# Engineering a nanobody against a Dam-replacing protein HTH domain

The starting design was a 124-residue nanobody (VHH), modelled with its long CDR3 loop lying across a helix of its target, a Dam-replacing protein HTH domain-containing protein from Moraxellaceae.

Target sequence: MAEQTDQQAEYLEMRGLDDQHYQGLILEYLRKFKQAKRADFEKLLIDKLPQILDEDQRRHRVRNLLQKMRRDGLVEAKGLTWYLKKS

Starting nanobody: QVQLVESVGGLVQPGDSLRLSCAASGPTFGKYDMAWFRQVPGKEREFVSHISTRGRTNYADSVEGRFTISRDSAKRTVYLQMNTLAPEDTAAYYCAAFRVIVVYGYQFPIFESWGQGTLVTVSS

Numbering runs sequentially along each chain and follows no antibody scheme. All structures and shifts in binding were predicted by computer, not measured in the laboratory.

In CDR3, Ile101, Val103 and the stretch from Phe108 to Phe111 covered the target's helical surface between Leu17 and Glu28. Nanobody Arg99 formed a salt bridge with target Glu28, while nanobody Tyr104 reached toward the target's C-terminus. Gln107 of CDR3 and several CDR2 residues met the target's N-terminal loop, between Asp6 and Met14. From the framework, Phe37, Arg45 and Phe47 contacted target Leu17, Asp18 and Met14, respectively.

Each mutant was made from, and compared with, the working design, meaning the best design found up to that point.

## 1. R56K

Arg56 in CDR2 lay against target Glu10 and formed a salt bridge with it. With lysine there, the nanobody was predicted to bind equally well, and arginine stayed. Lys56 made no lasting contact with the target, which suggested that this salt bridge contributed little.

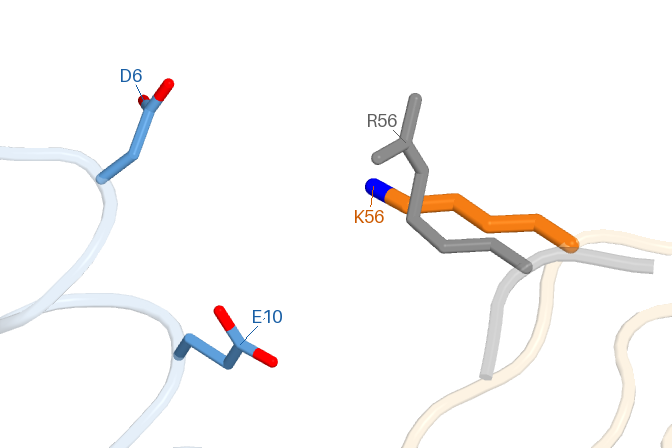
R56K is shown near target Asp6 and Glu10, with the old side chain gray, the new one orange and target residues blue. The close-ups each come from a single predicted structure, whose polar contacts are dashed; the description keeps to bonds found in a majority of the models.

## 2. F111D

Phe111 in CDR3 rested on target Leu17 and His21 and made a backbone hydrogen bond to His21. Predicted binding under F111D was impaired, and the change was dropped. The mutant could not be placed reliably on the target, but a small, charged aspartate was probably a poor substitute for a ring covering leucine and histidine.

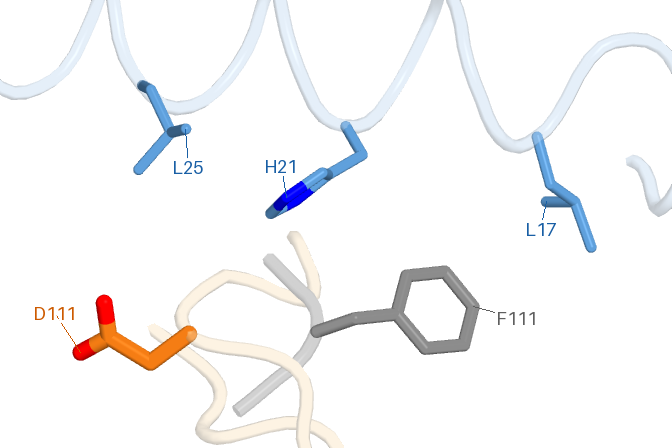
F111D is overlaid on the earlier design's pose, beside target Leu17, His21 and Leu25.

## 3. Y106F

Y106F removed the hydroxyl from CDR3 Tyr106, which only grazed target Leu74. Judged against the working design, the mutant's modelled hold was neither firmer nor looser, so tyrosine remained. Phenylalanine grazed the same leucine, implying little role for the hydroxyl. Nanobody His50 and Phe111 lost their respective contacts with target Met14 and Leu17 at no evident cost.

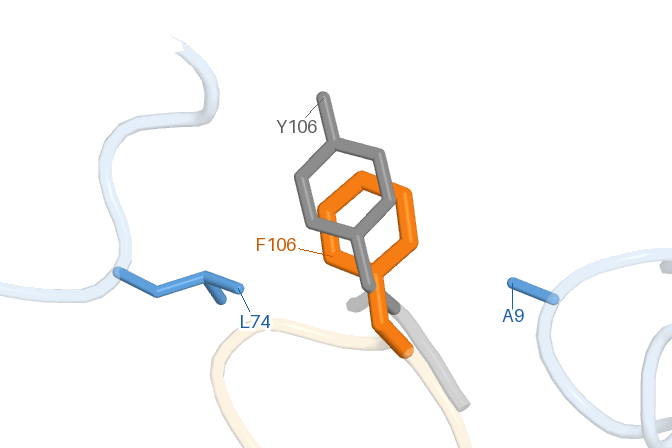
Y106F is shown with target Ala9 and Leu74.

## 4. N58K

Asn58 in CDR2 made only glancing contact with target Ala9, Glu10 and Met14. With lysine in its place, the nanobody was predicted to bind better, and N58K entered the working design.

Lys58 donated a hydrogen bond to the backbone of target Glu10, probably because its longer side chain spanned a gap that asparagine could not. Elsewhere, nanobody Tyr106 settled onto target Leu74 and nanobody Pro109 gained a backbone hydrogen bond to target His21, while nanobody Ile110 parted from target Glu28.

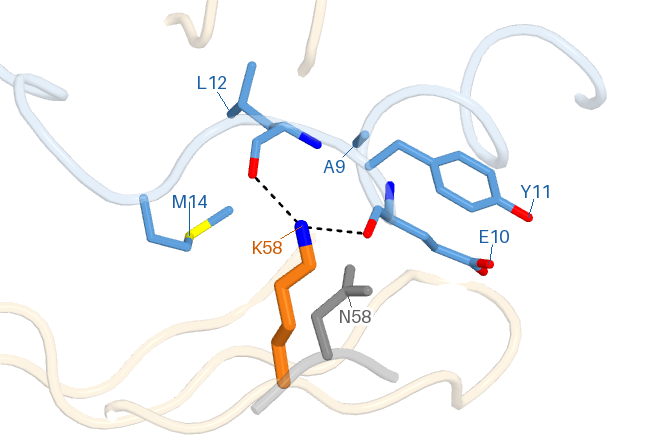
N58K is shown beside target Ala9, Glu10, Tyr11, Leu12 and Met14.

## 5. R99T

Threonine replaced CDR3 Arg99, the salt-bridge partner of target Glu28. Computed binding was severely impaired, and the mutant was discarded. No dependable bound structure emerged. Threonine presumably lacked both the reach and the charged guanidinium group with which arginine engaged the glutamate.

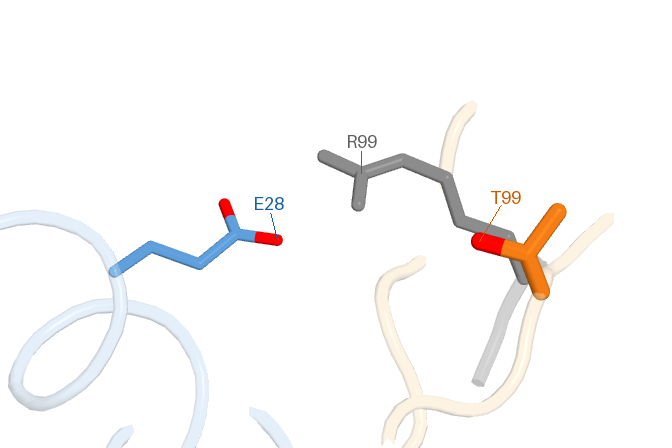
R99T is shown opposite target Glu28.

## 6. R99M

The same arginine, paired with target Glu28, was next changed to the long, uncharged methionine. This mutant's predicted hold was far looser than the working design's, and arginine was retained. Its position on the target was again uncertain, but the result suggested that a long, flexible side chain alone was insufficient.

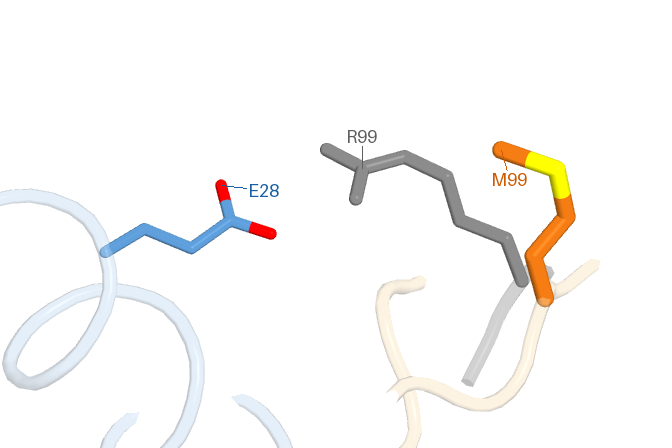
R99M is shown with target Glu28.

## 7. Y104N

In the working design, CDR3 Tyr104 leaned on target Leu74 and Lys85 and hydrogen-bonded to the Lys85 backbone. With asparagine there, the nanobody was expected to bind about as well, and the change was not adopted. Asn104 kept the hydrogen bond without the packing, so the aromatic ring appeared dispensable.

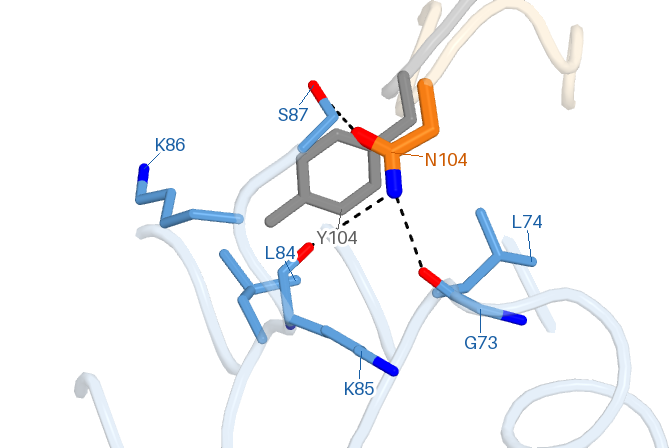
Y104N is shown near target Gly73, Leu74 and Leu84 through Ser87.

## 8. S52R

Ser52 in CDR2 had hydrogen-bonded to target Asp6 at the start but had no persistent contact in the working design. Under S52R, predicted binding was greatly impaired, and serine stayed. With no trustworthy model of the complex, contacts could not explain the loss. One possibility was that the bulky arginine crowded the target's N-terminal loop.

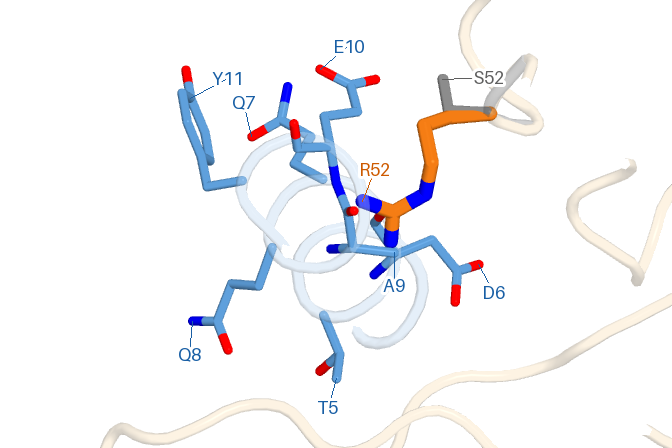
S52R is overlaid on the earlier design's pose, alongside target Thr5 through Tyr11.

## 9. F108L

Leucine replaced CDR3 Phe108, which nestled among target Gln23, Gly24, Leu27 and Leu74. The mutant's computed hold was much looser, and it was set aside. Its binding geometry remained unresolved. Glycine leaves room on a helix surface for a broad, flat ring, and the smaller, branched leucine probably could not fill that space.

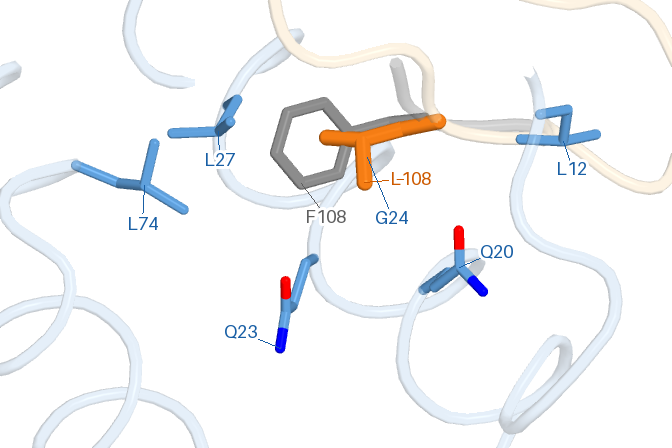
F108L is shown among target residues including Gln23, Gly24, Leu27 and Leu74.

## 10. F111L

Nanobody Phe111, lying on target Leu17 and His21, was changed to leucine. The mutant was predicted to bind worse and was not kept. Leu111 retained the packing and backbone hydrogen bond at His21 but lost Leu17. The nanobody also shifted, and its Tyr106, Gln107 and Pro109 each gave up a contact. Hydrophobicity alone seemed unable to replace the ring.

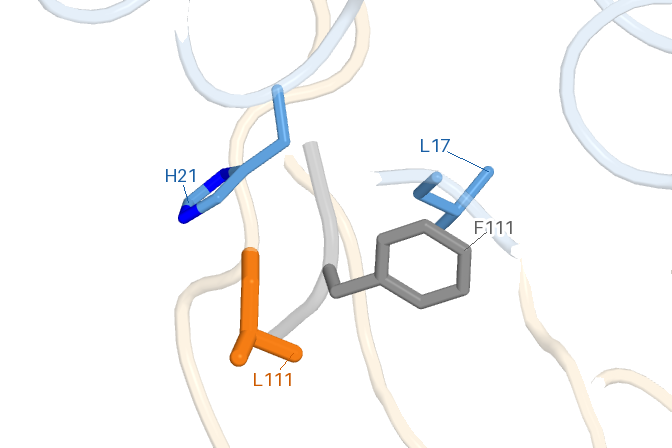
F111L is shown with target Leu17 and His21.

## 11. Y104W

Y104W enlarged the nanobody ring that touched target Leu74 and Lys85. Modelled binding was preserved, leaving the working design unchanged. Trp104 lay against target Leu74, Lys86 and Ser87 but lacked the hydrogen bond to the Lys85 backbone, and nanobody Tyr106 lost its packing against Leu74. The gains and losses may have cancelled.

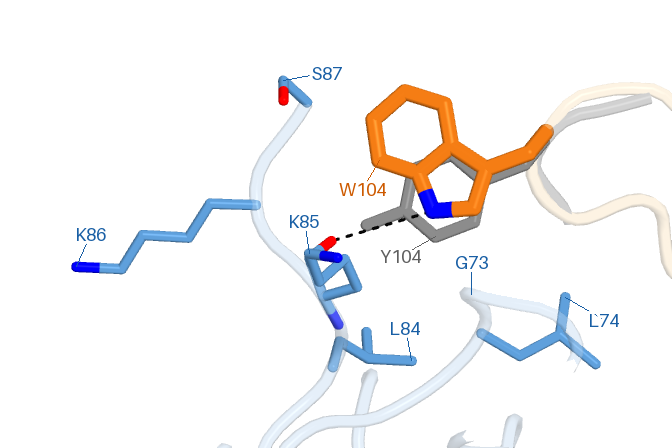
Y104W is shown beside target Gly73, Leu74 and Leu84 through Ser87.

## 12. P109T

Pro109 in CDR3 sat against target Leu12 and Gln20, with a backbone hydrogen bond to His21. Relative to the working design, the threonine mutant's predicted hold was far looser, so proline remained.

Thr109 still touched Leu12 and formed hydrogen bonds to Gln20, but the nanobody moved, its Phe111 losing the packing against target His21 and its Tyr106 leaving target Leu74. Proline restricts the backbone and probably held CDR3 in a shape worth more than the new hydrogen bonds.

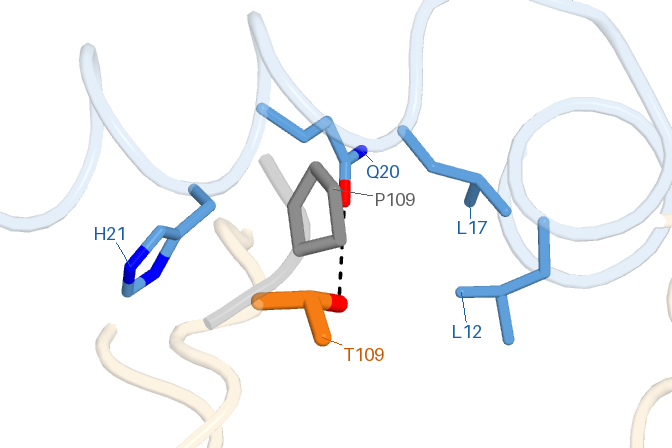
P109T is shown with target Leu12, Leu17, Gln20 and His21.

## 13. Y104Q

Glutamine next replaced nanobody Tyr104, which contacted target Leu74 and Lys85. The mutant was predicted to bind better, making N58K/Y104Q the working design.

Gln104 hydrogen-bonded to the backbones of both target Gly73 and Lys85 and rested against Ser87. Being one methylene longer than asparagine, it could apparently bridge two target loop segments with hydrogen bonds, as none of the other residues tried here had done.

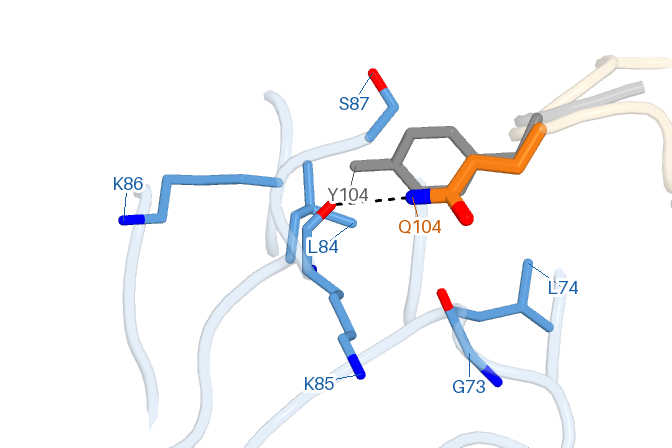
Y104Q is shown among target residues including Gly73, Leu74, Lys85 and Ser87.

## 14. Q107G

Gln107 in CDR3 lay along target Gln8, Ala9, Tyr11 and Leu12, hydrogen-bonding to that loop's backbone. Under Q107G, computed binding was preserved, and glutamine stayed. Gly107 merely brushed Ala9, while nanobody Ile101 gained contacts with target Leu27 and Glu28. These may have compensated, or the glutamine's contacts with a potentially mobile loop may have been worth little.

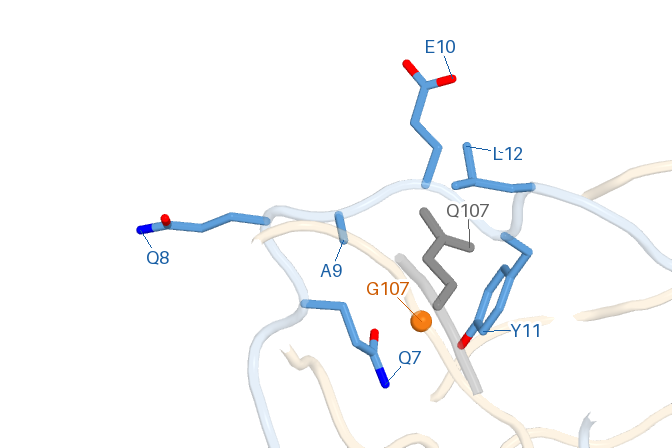
Q107G is shown alongside target Gln7 through Leu12.

## 15. R99K

R99K exchanged the nanobody arginine facing target Glu28 for another positive residue. The mutant's modelled hold was far looser than the working design's, and the change was rejected.

Lys99 still formed the salt bridge, although nanobody Gln107 lost contacts with target Ala9 and Leu12. Charge alone therefore seemed insufficient. Arginine's flat guanidinium group, with its several hydrogen-bond donors, may also have helped position CDR3.

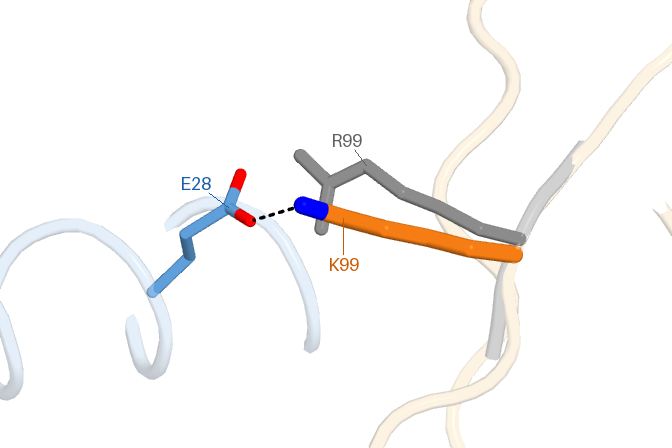
R99K is shown facing target Glu28.

## 16. F111L

F111L was tried again, now in the N58K/Y104Q background, where nanobody Phe111 still covered target Leu17 and His21. The mutant was predicted to bind worse, and phenylalanine stayed.

This time Leu111 kept Leu17 and the backbone hydrogen bond but no longer packed against His21. The nanobody shifted, breaking the salt bridges from its Arg45 and Arg56 to target Asp18 and Glu10. Across the two backgrounds, leucine seemed able to cover either of the ring's partners, but not both.

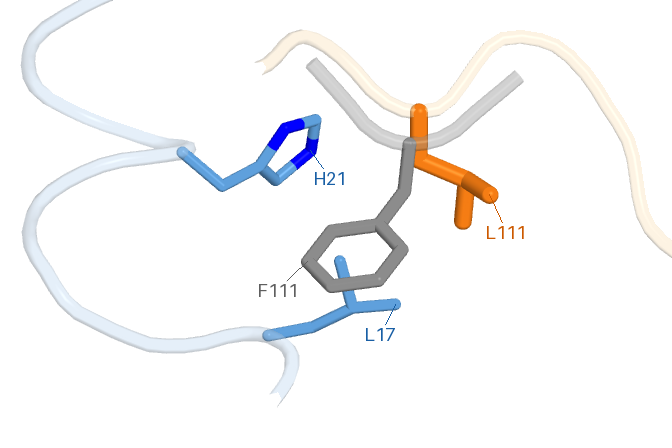
F111L is shown beside target Leu17 and His21.

## 17. I110L

Ile110 in CDR3, resting on target Gly24 and Leu25, was changed to its isomer leucine. Predicted binding was impaired, and the change was dropped. Leu110 kept both contacts and added target Glu28, but nanobody Val102 lost its backbone hydrogen bond to target Arg31. Moving the side-chain branch may have disturbed the seating of the loop.

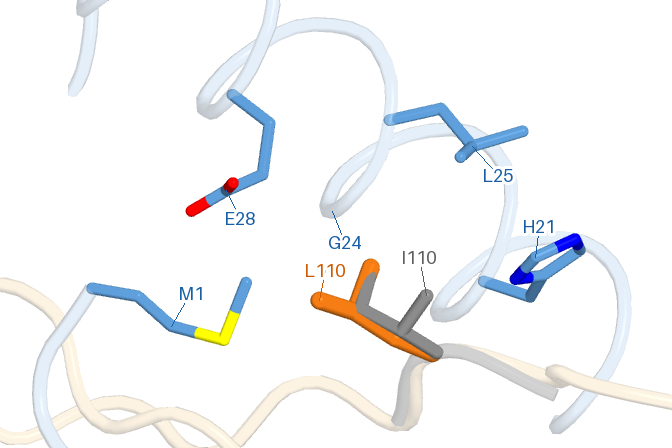
I110L is shown with target residues including His21, Gly24, Leu25 and Glu28.

## 18. R99E

R99E reversed the charge of the nanobody residue paired with target Glu28. The mutant's computed hold was much looser, and the working design stood. Glu99 found no stable partner on the target, probably because the two carboxylates repelled each other. Nanobody Val102 also lost its hydrogen bond to target Arg31, and nanobody Gln107 its contacts with target Ala9.

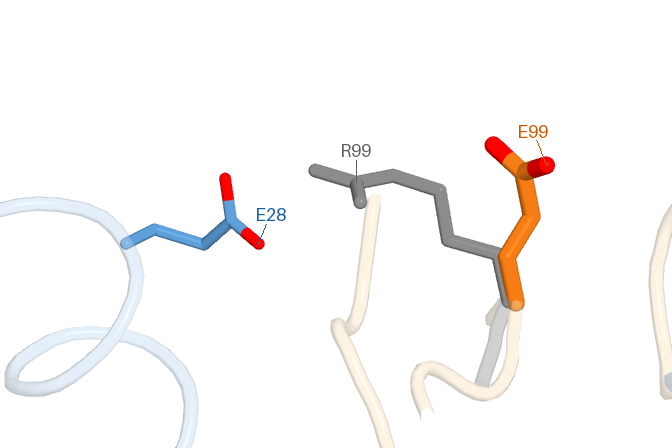
R99E is shown opposite target Glu28.

## 19. Y106R

Nanobody Tyr106 lay against target Leu74 in the working design. With arginine there, the nanobody was predicted to bind better, and the change was kept.

Arg106 formed a salt bridge with target Asp72, a pairing unavailable to tyrosine or phenylalanine and the likely source of the gain. Nanobody Ile101 also picked up target Glu28, while nanobody Val103 and Gln107 lost contact with target Leu74 and Ala9, respectively.

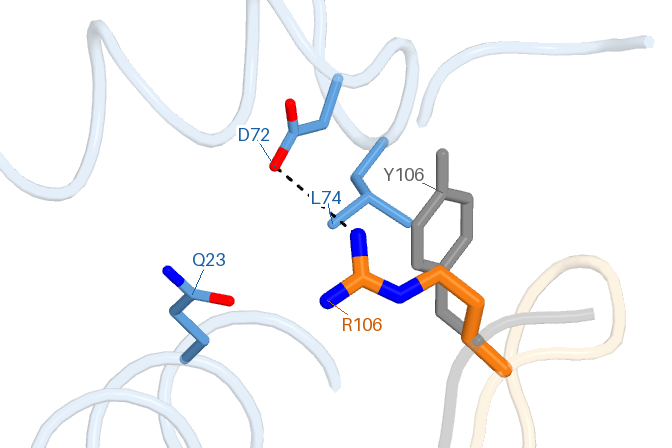
Y106R is shown with target Gln23, Asp72 and Leu74.

## The final design

The best design overall was N58K/Y104Q/Y106R. It was predicted to bind far better than the starting nanobody, although confidence in its modelled interface was only moderate. In this complex, nanobody Lys58 lay against target Glu10 and Met14 without its earlier hydrogen bond.

Final sequence: QVQLVESVGGLVQPGDSLRLSCAASGPTFGKYDMAWFRQVPGKEREFVSHISTRGRTKYADSVEGRFTISRDSAKRTVYLQMNTLAPEDTAAYYCAAFRVIVVQGRQFPIFESWGQGTLVTVSS

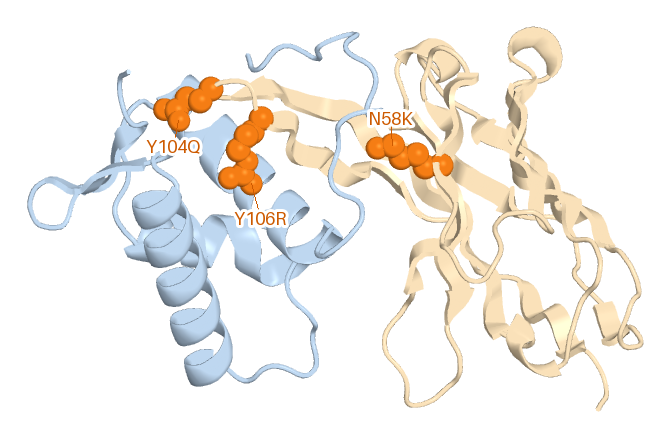
The whole final complex is shown with the target pale blue, the nanobody pale orange and the side chains changed by N58K/Y104Q/Y106R as orange spheres.

## What this target wants from a binder

The predictions favored a closely fitted CDR3 on the target's helical surface from Leu17 to Glu28. On the nanobody, this meant phenylalanine rings at 108 and 111, a rigid proline at 109, a β-branched isoleucine at 110, and specifically arginine at 99, facing target Glu28.

Around that core, they favored long polar side chains: lysine at 58 to reach the target's N-terminal loop, glutamine at 104 to bridge the backbones of target Gly73 and Lys85, and arginine at 106 to pair with target Asp72. Nanobody positions 56 and 107 each tolerated the one change tried, despite their apparent contacts.

The predictions argued against a bulky arginine at nanobody position 52, an acidic residue at 99 or 111, and even conservative changes in the core. Lysine for Arg99 and leucine for Phe108, Ile110 or Phe111 all kept the general character of the side chain, yet each weakened predicted binding.